# Side-chain requirements of a minibinder against a Parcubacteria thioesterase

The target was a thioesterase from the Parcubacteria group, or possibly one domain of it. Its binding site combined the face of several β-strands with neighbouring loops, offering nonpolar patches among charged side chains. Every structure and every statement about binding below came from computational prediction rather than experiment.

Target sequence: MTKPRAFQDYFPRMTCFGCGPNNRSGLKIKSFWTEDGLNVICSWKPKITHSSGMPNVLQGGIIATLIDCHSIWTAIAYDYRDENRSFGTEPMPGYVTGTFNEIRLMRPTPLDAKIVLCARVINKLRKKAIIHCELFADGVLCAKGEITAIRLEESRYIR

Starting 70-residue minibinder: DEEERRILRTQLRNAEKVLAYNTDPNSSGPSEDDPEAAWSIEGALKMRYDPSEIRSLRVLIRYLRRQLAQ

Here is the predicted structure of the unmutated complex.
């Protein structure tokens, strides 16, 4: 059985720090649909260089980056599906981050754990998508965010 | 690979404990008022989640079970 292709891997030349496959120093998150067709999931493993400077605690800005990028890719994926287009085809849905409505760091996120983000679009109004994203580590909710993504007429990604 | 599977099982066990805590109408032991409790796994397992967080927790459990079945 073949593994599903991550959303980001359809655009292998992208260089975003959070999600770009072609960024040697980037986090290179990989996002996938879940079987329910509503949730989008990302599993990611921190490195020691992502330390907060506290023992075994992931840096809060890295958490925000994970939530940001995974949320934007969730909005992109919803639009591909809702428009009945094969993922990766042009034109790419042109989402950019508009607002971090909330990012809440609820407890320390272990640096030595595998991180799982779960996101979904909770509302869409014309050019806006509202995404809710939770971050789990060791099976426990550690952070969450609500992101407003803005769809431009054309994607601004170099790809 | 054996280490990765052990980590997955630990995550699943913890997620299932949190779900049980949050779906048992008789559960008690508020730890939300103590910020130090969040810094231990024991305290973290007794945190209250809202309904949307419970939904995501169920998604996580299903994902972890699928990873372990591979």
């Amino acid at each position: 059985m073949t593994k599903p292709r991550a959303f980001q891997d359809y655009f292998p030349r992208m260089t975003c720090f959070g999600c770009g496959p072609n960024n040697r120093s980037g986090l290179k998150i990989k996002s996938f649909w879940t079987e329910d067709g509503l949730n989008v999931i990302c599993s990611w493993k921190p490195k020691i260089t992502h330390s907060s400077g506290m023992p075994n605690v992931l840096q809060g800005g890295i958490i925000a980056t994970l939530i940001d990028c995974h949320s934007i890719w969730t909005a992109i994926a919803y639009d591909y599906r809702d428009e009945n287009r094969s993922f990766g085809t042009e034109p790419m849905p042109g989402y950019v981050t508009g607002t971090f409505n909330e990012i809440r760091l609820m407890r320390p996120t272990p640096l030595d754990a595998k991180i799982v983000l779960c996101a979904r679009v909770i509302n869409k109004l014309r050019k806006k998508a509202i995404i809710h994203c939770e971050l789990f580590a060791d099976g426990v909710l550690c952070a969450k965010g609500e992101i407003t993504a803005i769809r431009l007429e054309e994607s601004r990604y170099i790809r | 690979d054996e280490e990765e599977r052990r980590i997955l099982r630990t995550q699943l066990r913890n997620a299932e404990k949190v779900l049980a805590y949050n779906t048992d109408p008789n559960s008690s032991g508020p730890s939300e008022d103590d910020p130090e409790a969040a810094w231990s796994i024991e305290g973290a397992l007794k945190m209250r989640y809202d309904p949307s967080e419970i939904r995501s927790l169920r998604v996580l459990i299903r994902y972890l079970r699928r990873q372990l079945a591979q």

Binder helix 4 lay across target V116, C118 and F136. Helix 1 ran past target K114 and D138, while helices 2 and 3 met the loop bearing target R107. Each mutant was built from, and compared with, the best design so far, termed the baseline. All substitutions were in the binder.

## 1. E4L, E53D and R62M

In this binder, E4L, E53D and R62M were predicted to leave binding essentially unaltered, so the baseline stood. Leucine gave up the helix 1 salt bridge to target K114, and position 62 went from marginal contact to none that persisted. On helix 4, D53 kept the salt bridge to target K144 and hydrogen-bonded to H132, although it approached the like-charged E134. A shorter acid thus appeared tolerable.

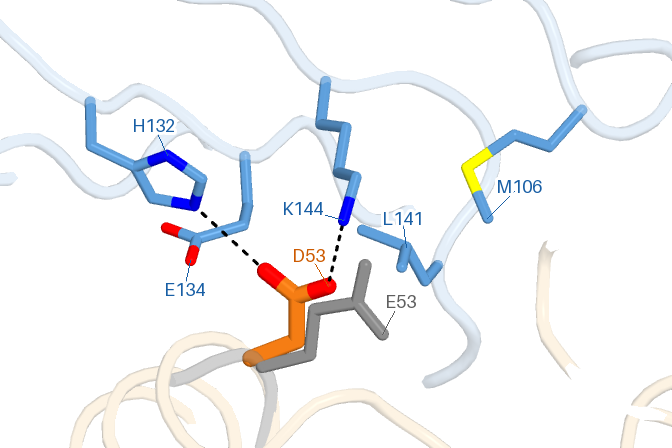
E53D beside target H132, E134, L141 and K144, with the old side chain gray, the new one orange and target residues blue. Each close-up shows one of several predicted models, with close polar atoms joined by dashes; the text goes by what most predictions agree on, which may be fewer bonds.

## 2. Q11H, R62N and Y63Q

One would expect the Q11H/R62N/Y63Q mutant to bind far more weakly than the baseline. No reliable complex emerged. Q11 had rested against target D138, R62 had grazed D36, and Y63 had covered I41 and V116. Replacing an aromatic ring with a polar amide over that nonpolar patch was a plausible cause, though it was not tested alone.

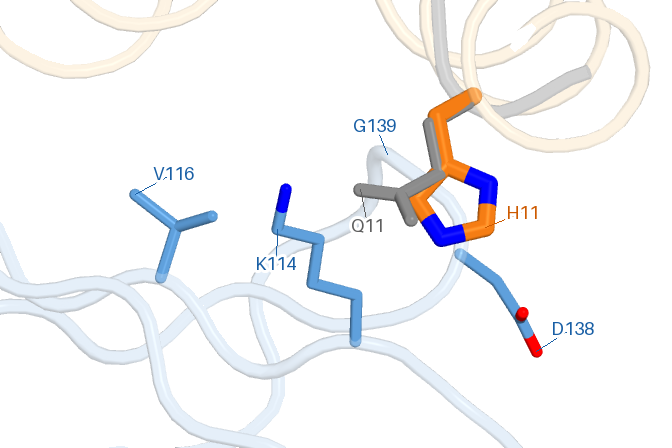
Q11H near target K114, V116, D138 and G139.

## 3. E53W and V59Q

E53W with V59Q was predicted to make binding much weaker, and the binder could not be placed with confidence. Tryptophan could not reproduce the salt bridge to target K144, while glutamine put a longer, polar group where valine had fitted against target N39 and C118.

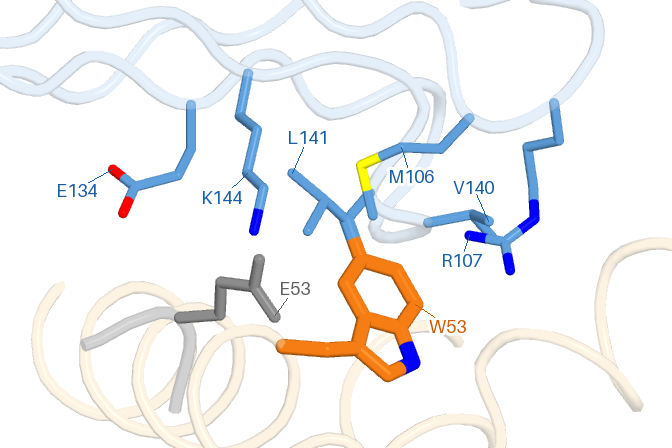
E53W near target E134, L141 and K144.

## 4. E53Q and V59Q

E53Q and V59Q sharply reduced predicted binding. Q53 still lay against target L141, but both its salt bridge to target K144 and that of binder D50 disappeared. Q59 retained the valine's contacts and added a hydrogen bond to target D36. Since glutamine resembles glutamate in size, the result suggested that charge mattered at position 53, although V59Q could also have contributed.

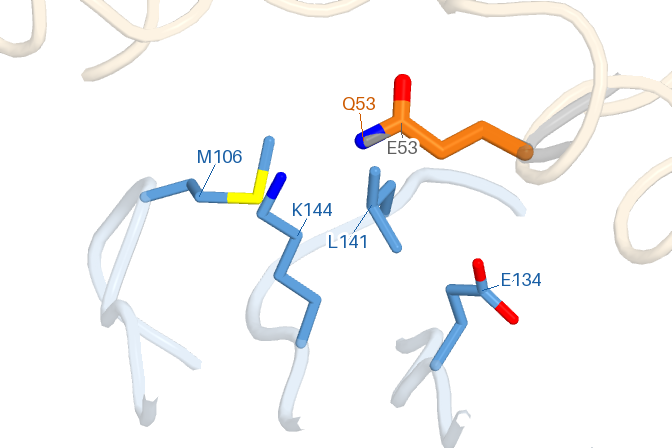
E53Q beside target E134, L141 and K144.

## 5. A38Q and L57A

The A38Q/L57A mutant was expected to bind more tightly and became the baseline. In helix 2, residue 38 still leaned on target R107 and now hydrogen-bonded to it through its own backbone. Binder M47 also reached R107. Alanine at position 57 largely withdrew from target F136, so a bulky contact there seemed dispensable. The two contributions could not be separated.

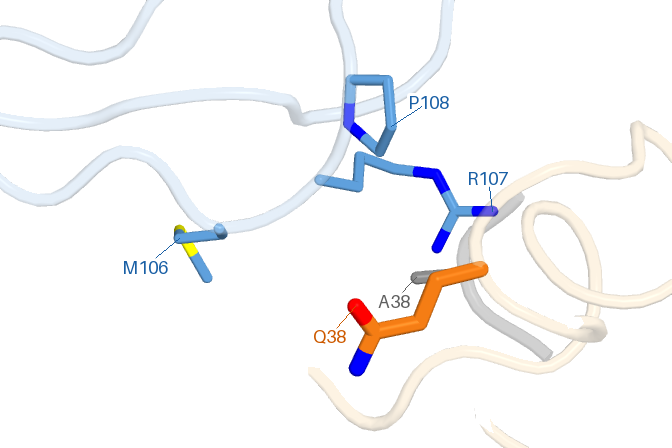
A38Q against target M106, R107 and P108.

## 6. T10R, Q11M and L45I

T10R, Q11M and L45I made predicted binding weaker. R10 turned a glancing contact with target D138 into a salt bridge, M11 kept the glutamine's contacts with target K114 and D138, and I45 remained at the edge of target V140. Binder I7 lost touch with K114, but the contacts offered no clear explanation.

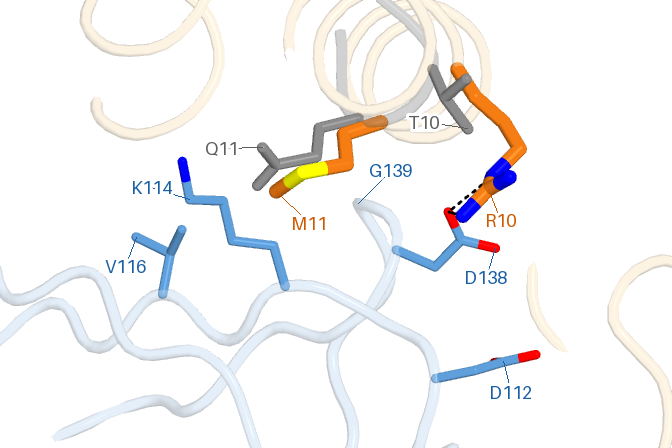
Q11M and T10R near target D112, K114 and D138.

## 7. Q11M, D34S and L45I

In this binder, Q11M, D34S and L45I boosted predicted binding, and all three were carried forward. M11 again lay on target K114 and D138, where its flexible nonpolar chain could suit the lysine's aliphatic stem. I45 stayed peripheral, and loop position 34 made no lasting contact before or after. Elsewhere, binder Q38, I41 and A57 gained packing with target P108, V140 and F136, respectively. The contrast with mutant 6 implicated the addition of D34S, the omission of T10R, or both.

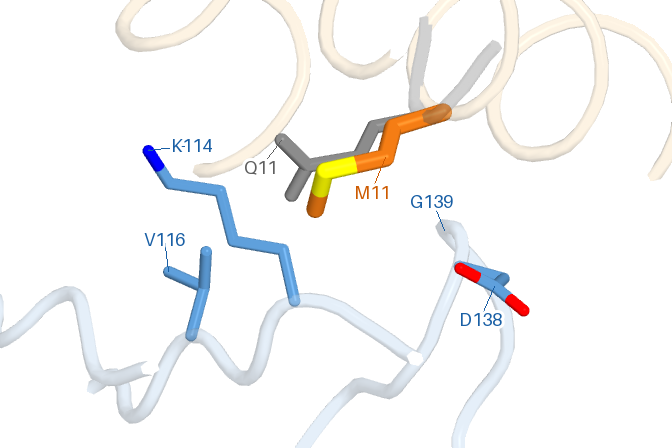
Q11M beside target K114, V116 and D138.

## 8. Y49I, E53K and R66Y

One would expect Y49I/E53K/R66Y to bind far more weakly than the new baseline, and no dependable arrangement was found. Isoleucine lacked the hydroxyl available to loop residue Y49, which had hydrogen-bonded to the backbone of target L141. K53 would face the like-charged target K144, and Y66 could not preserve the salt bridge to target E35.

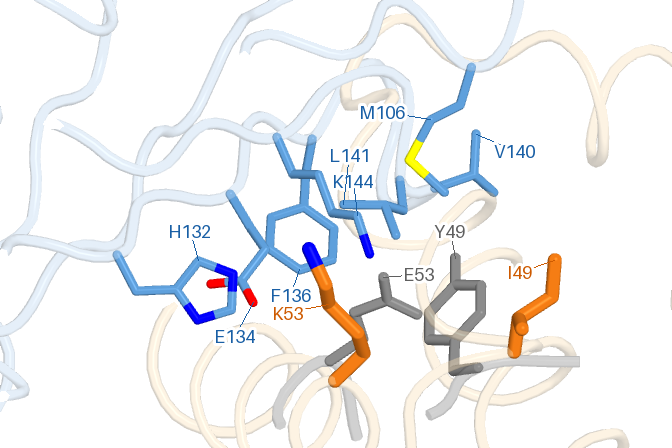
E53K and Y49I, laid onto the earlier design's pose, near target E134, L141 and K144.

## 9. N14E, Q38E and A57K

N14E, Q38E and A57K made the modelled binding weaker, and the binder docked differently. E14 traded a hydrogen bond to the backbone of target D138 for a salt bridge with R107 and contacts with V140 and L141. E38 lost the glutamine's hold on target residues 106–108. K57 left target F136 to pair with E134, close to the like-charged R120. The new ion pairs apparently did not compensate for the original fit.

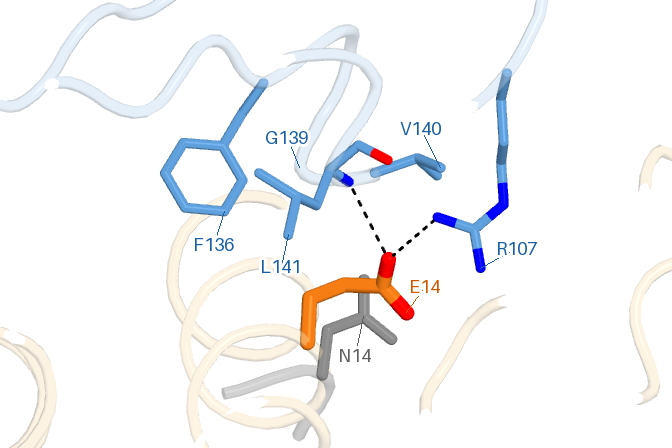
N14E near target R107, V140 and L141, with the old binder laid onto the new pose.

## 10. E32I, A44V and V59M

E32I, A44V and V59M greatly reduced predicted binding. Loop residue 32 exchanged its salt bridge with target R104 for packing on M106 and R107, and M59 moved from target N39 toward F136. V44 in helix 3 still touched target R107 and V140, but binder A37 and Q38 lost their backbone hydrogen bonds to R107. Added bulk may have crowded that arginine.

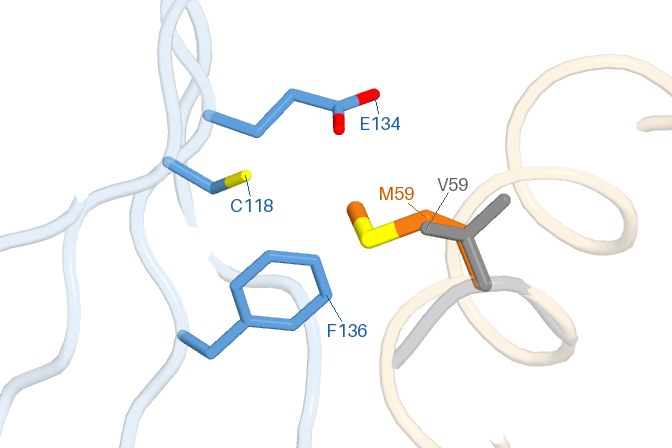
V59M near target C118, E134 and F136, with the old binder laid onto the new pose.

## 11. S52D and A57G

The S52D/A57G mutant was expected to bind much more weakly and yielded no credible complex. S52 had hydrogen-bonded to target R120, H132 and E134, where an aspartate risked repulsion from the glutamate. Glycine removed the methyl group resting on target F136 and may also have destabilized helix 4.

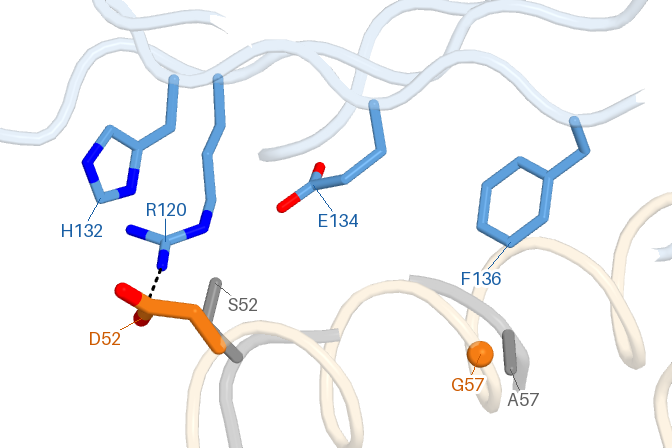
S52D and A57G near target R120, H132, E134 and F136.

## 12. E53Y and V59H

E53Y and V59H made predicted binding far weaker, leaving the binder's placement uncertain. Tyrosine removed the charge facing target K144, and histidine put a polar ring in the valine's place against target N39 and C118. As in mutants 3 and 4, the two positions changed together, so neither could be blamed alone.

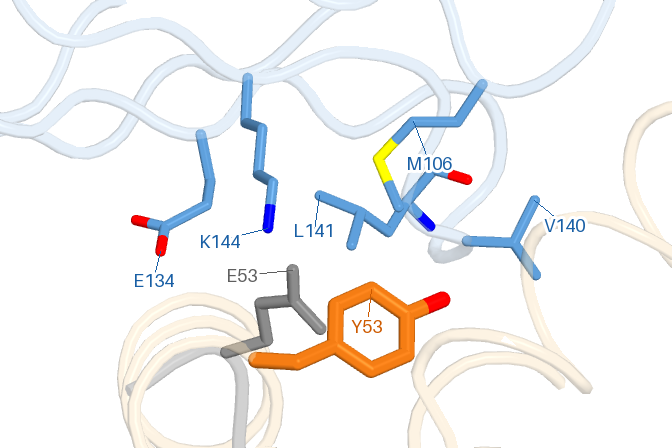
E53Y, laid onto the earlier design's pose, near target E134, L141 and K144.

## 13. E53L, V59S and L60Y

In this binder, E53L, V59S and L60Y severely reduced predicted binding, with no trustworthy docking. Besides losing the acid opposite target K144, helix 4 had less nonpolar surface to offer target C118. Tyrosine may also have been too large for the space L60 occupied among target V116, F136 and G139.

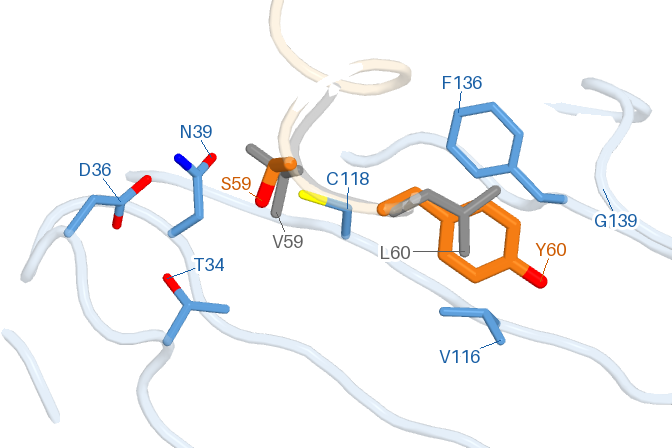
L60Y and V59S, laid onto the earlier design's pose, near target N39, V116, C118 and F136.

## 14. S40I, E53K and L60K

One would expect S40I/E53K/L60K to bind far more weakly, and again no reliable complex formed. Loop residue S40 had only brushed target R107, making the lysines likelier causes. One reversed the charge opposite target K144, and the other brought a charge to the nonpolar patch at target V116 and F136.

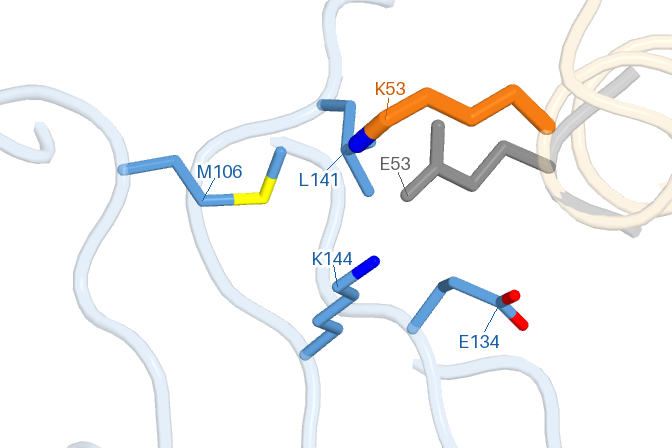
E53K, laid onto the earlier design's pose, near target E134, L141 and K144.

## 15. T10R, G29Y and D50E

T10R, G29Y and D50E made predicted binding stronger and defined the next baseline. R10, replacing a threonine with no lasting contact, formed a salt bridge with target D138. Loop position 29 stayed off the interface, and E50 lost the aspartate's bridge to target K144, which binder E53 still engaged. Binder S52 also lost its hydrogen bonds to target R120 and E134. The R10 bridge had appeared in the weaker mutant 6 too, so any benefit probably depended on context.

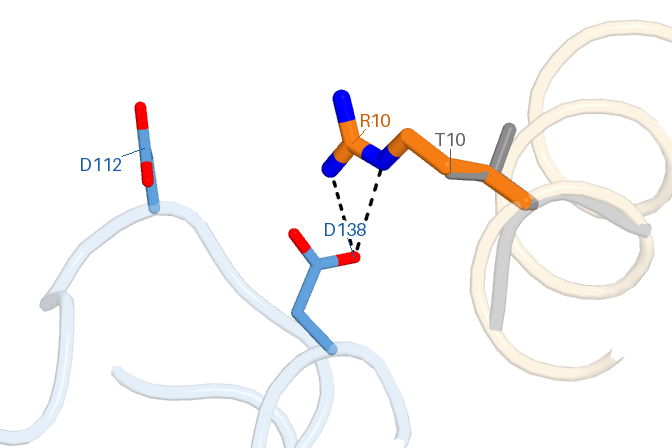
T10R near target D112 and D138.

## 16. E4D, A44V and S56H

E4D, A44V and S56H markedly reduced predicted binding. The shorter D4 no longer reached target K114. H56 touched more of the target's strands than serine had, but exchanged a hydrogen bond to R120 for one to N39. V44 kept its contacts while binder Q38 lost its bonds to target M106 and R107. This echoed mutant 10 and strengthened the suspicion that valine crowded the loop.

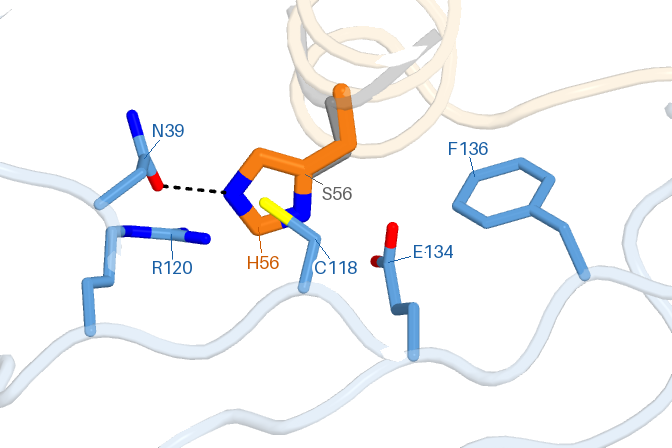
S56H among target N39, C118, R120, E134 and F136.

## 17. A44M and Y63L

The A44M/Y63L mutant was expected to bind far more weakly, in a shifted position. M44 left target R107 and extended to P110 and C142, while L63 moved from target I41 to T34 and N39. Hydrogen bonds from binder A37 and Q38 to the target loop were lost. This again suggested little room at position 44, although loss of the tyrosine may have contributed.

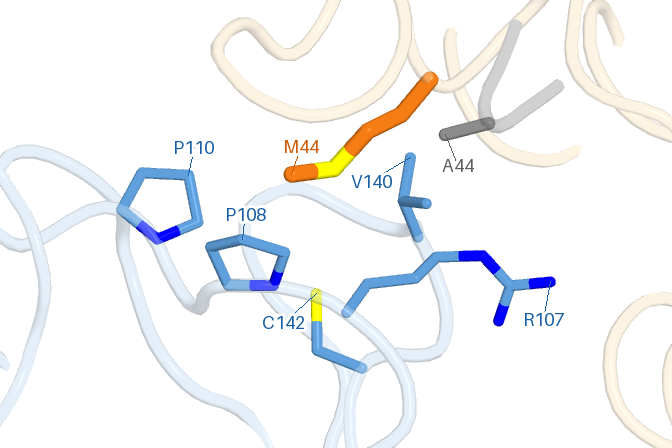
A44M near target R107, P110, V140 and C142.

## 18. Y29P and E32A

Y29P and E32A made predicted binding much weaker. Alanine removed the salt bridge to target R104, while position 29 remained out of contact. Binder A37 and Q38 also lost interactions with target M106 and R107. The missing ion pair or the proline's restricted backbone may have altered how this loop presented helix 2.

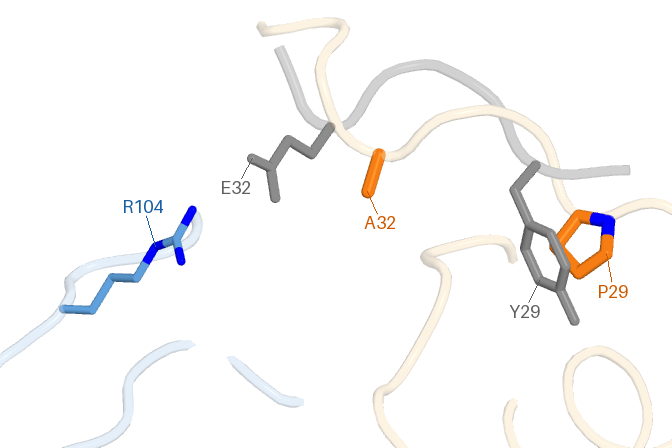
E32A and Y29P with target R104.

## 19. M11Q, Q38Y and R66K

In this binder, M11Q, Q38Y and R66K reduced predicted binding. Q11 kept the methionine's contacts, and K66 preserved the salt bridge to target E35. Y38, however, touched only target P108, forfeiting the hydrogen bonds to M106 and R107. That was the likeliest cause, though binder E4 also lost its bridge to target K114.

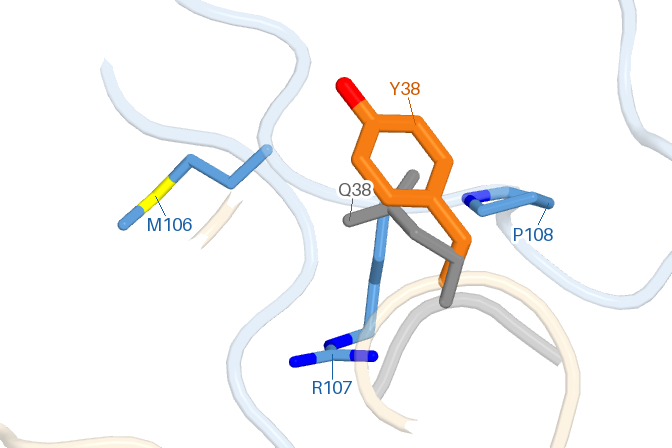
Q38Y against target M106, R107 and P108.

## The final design and the target's preferences

Mutant 15 was the best design overall, with a confidently modelled interface and far stronger predicted binding than the start. It carried T10R, Q11M, G29Y, D34S, A38Q, L45I, D50E and L57A.

Final sequence: DEEERRILRRMLRNAEKVLAYNTDPNSSYPSEDSPEAQWSIEGAIKMRYEPSEIRSARVLIRYLRRQLAQ

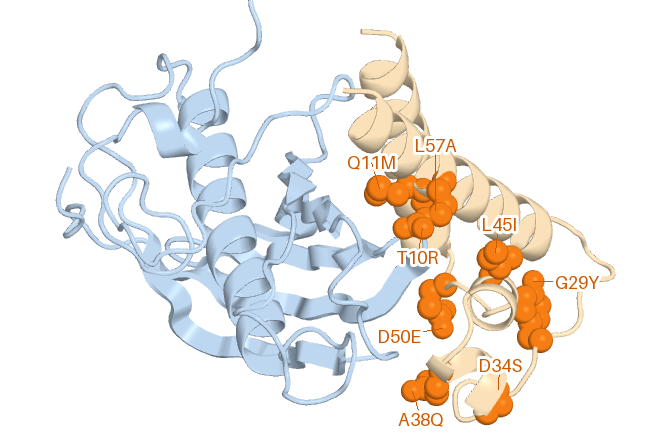
The final complex, with the target pale blue, the binder pale orange and side chains differing from the start as orange spheres.

Because substitutions came in groups, the preferences at individual positions remained inferences. On helix 4, the predictions favored an acid at 53 opposite target K144, nonpolar V59 and L60 over target C118, V116 and F136, and aromatic Y63 on target I41. They also favored small residues nearby, with serine at 52 and 56 and alanine at 57.

At the target's 106–108 loop, the predictions favored glutamine at binder position 38 and alanine at 44, with E32 pairing with nearby target R104. Binder Y49 and N14 hydrogen-bonded to the target backbone, and M11 packed against target K114 and D138. Binder E4, R10 and R66 supplied peripheral salt bridges to target K114, D138 and E35.

The changes to avoid, by these predictions, were removing or reversing the charge at 53, enlarging 44, placing polar or bulky groups at 59 and 60, and disturbing the hydrogen bonds to target M106 and R107.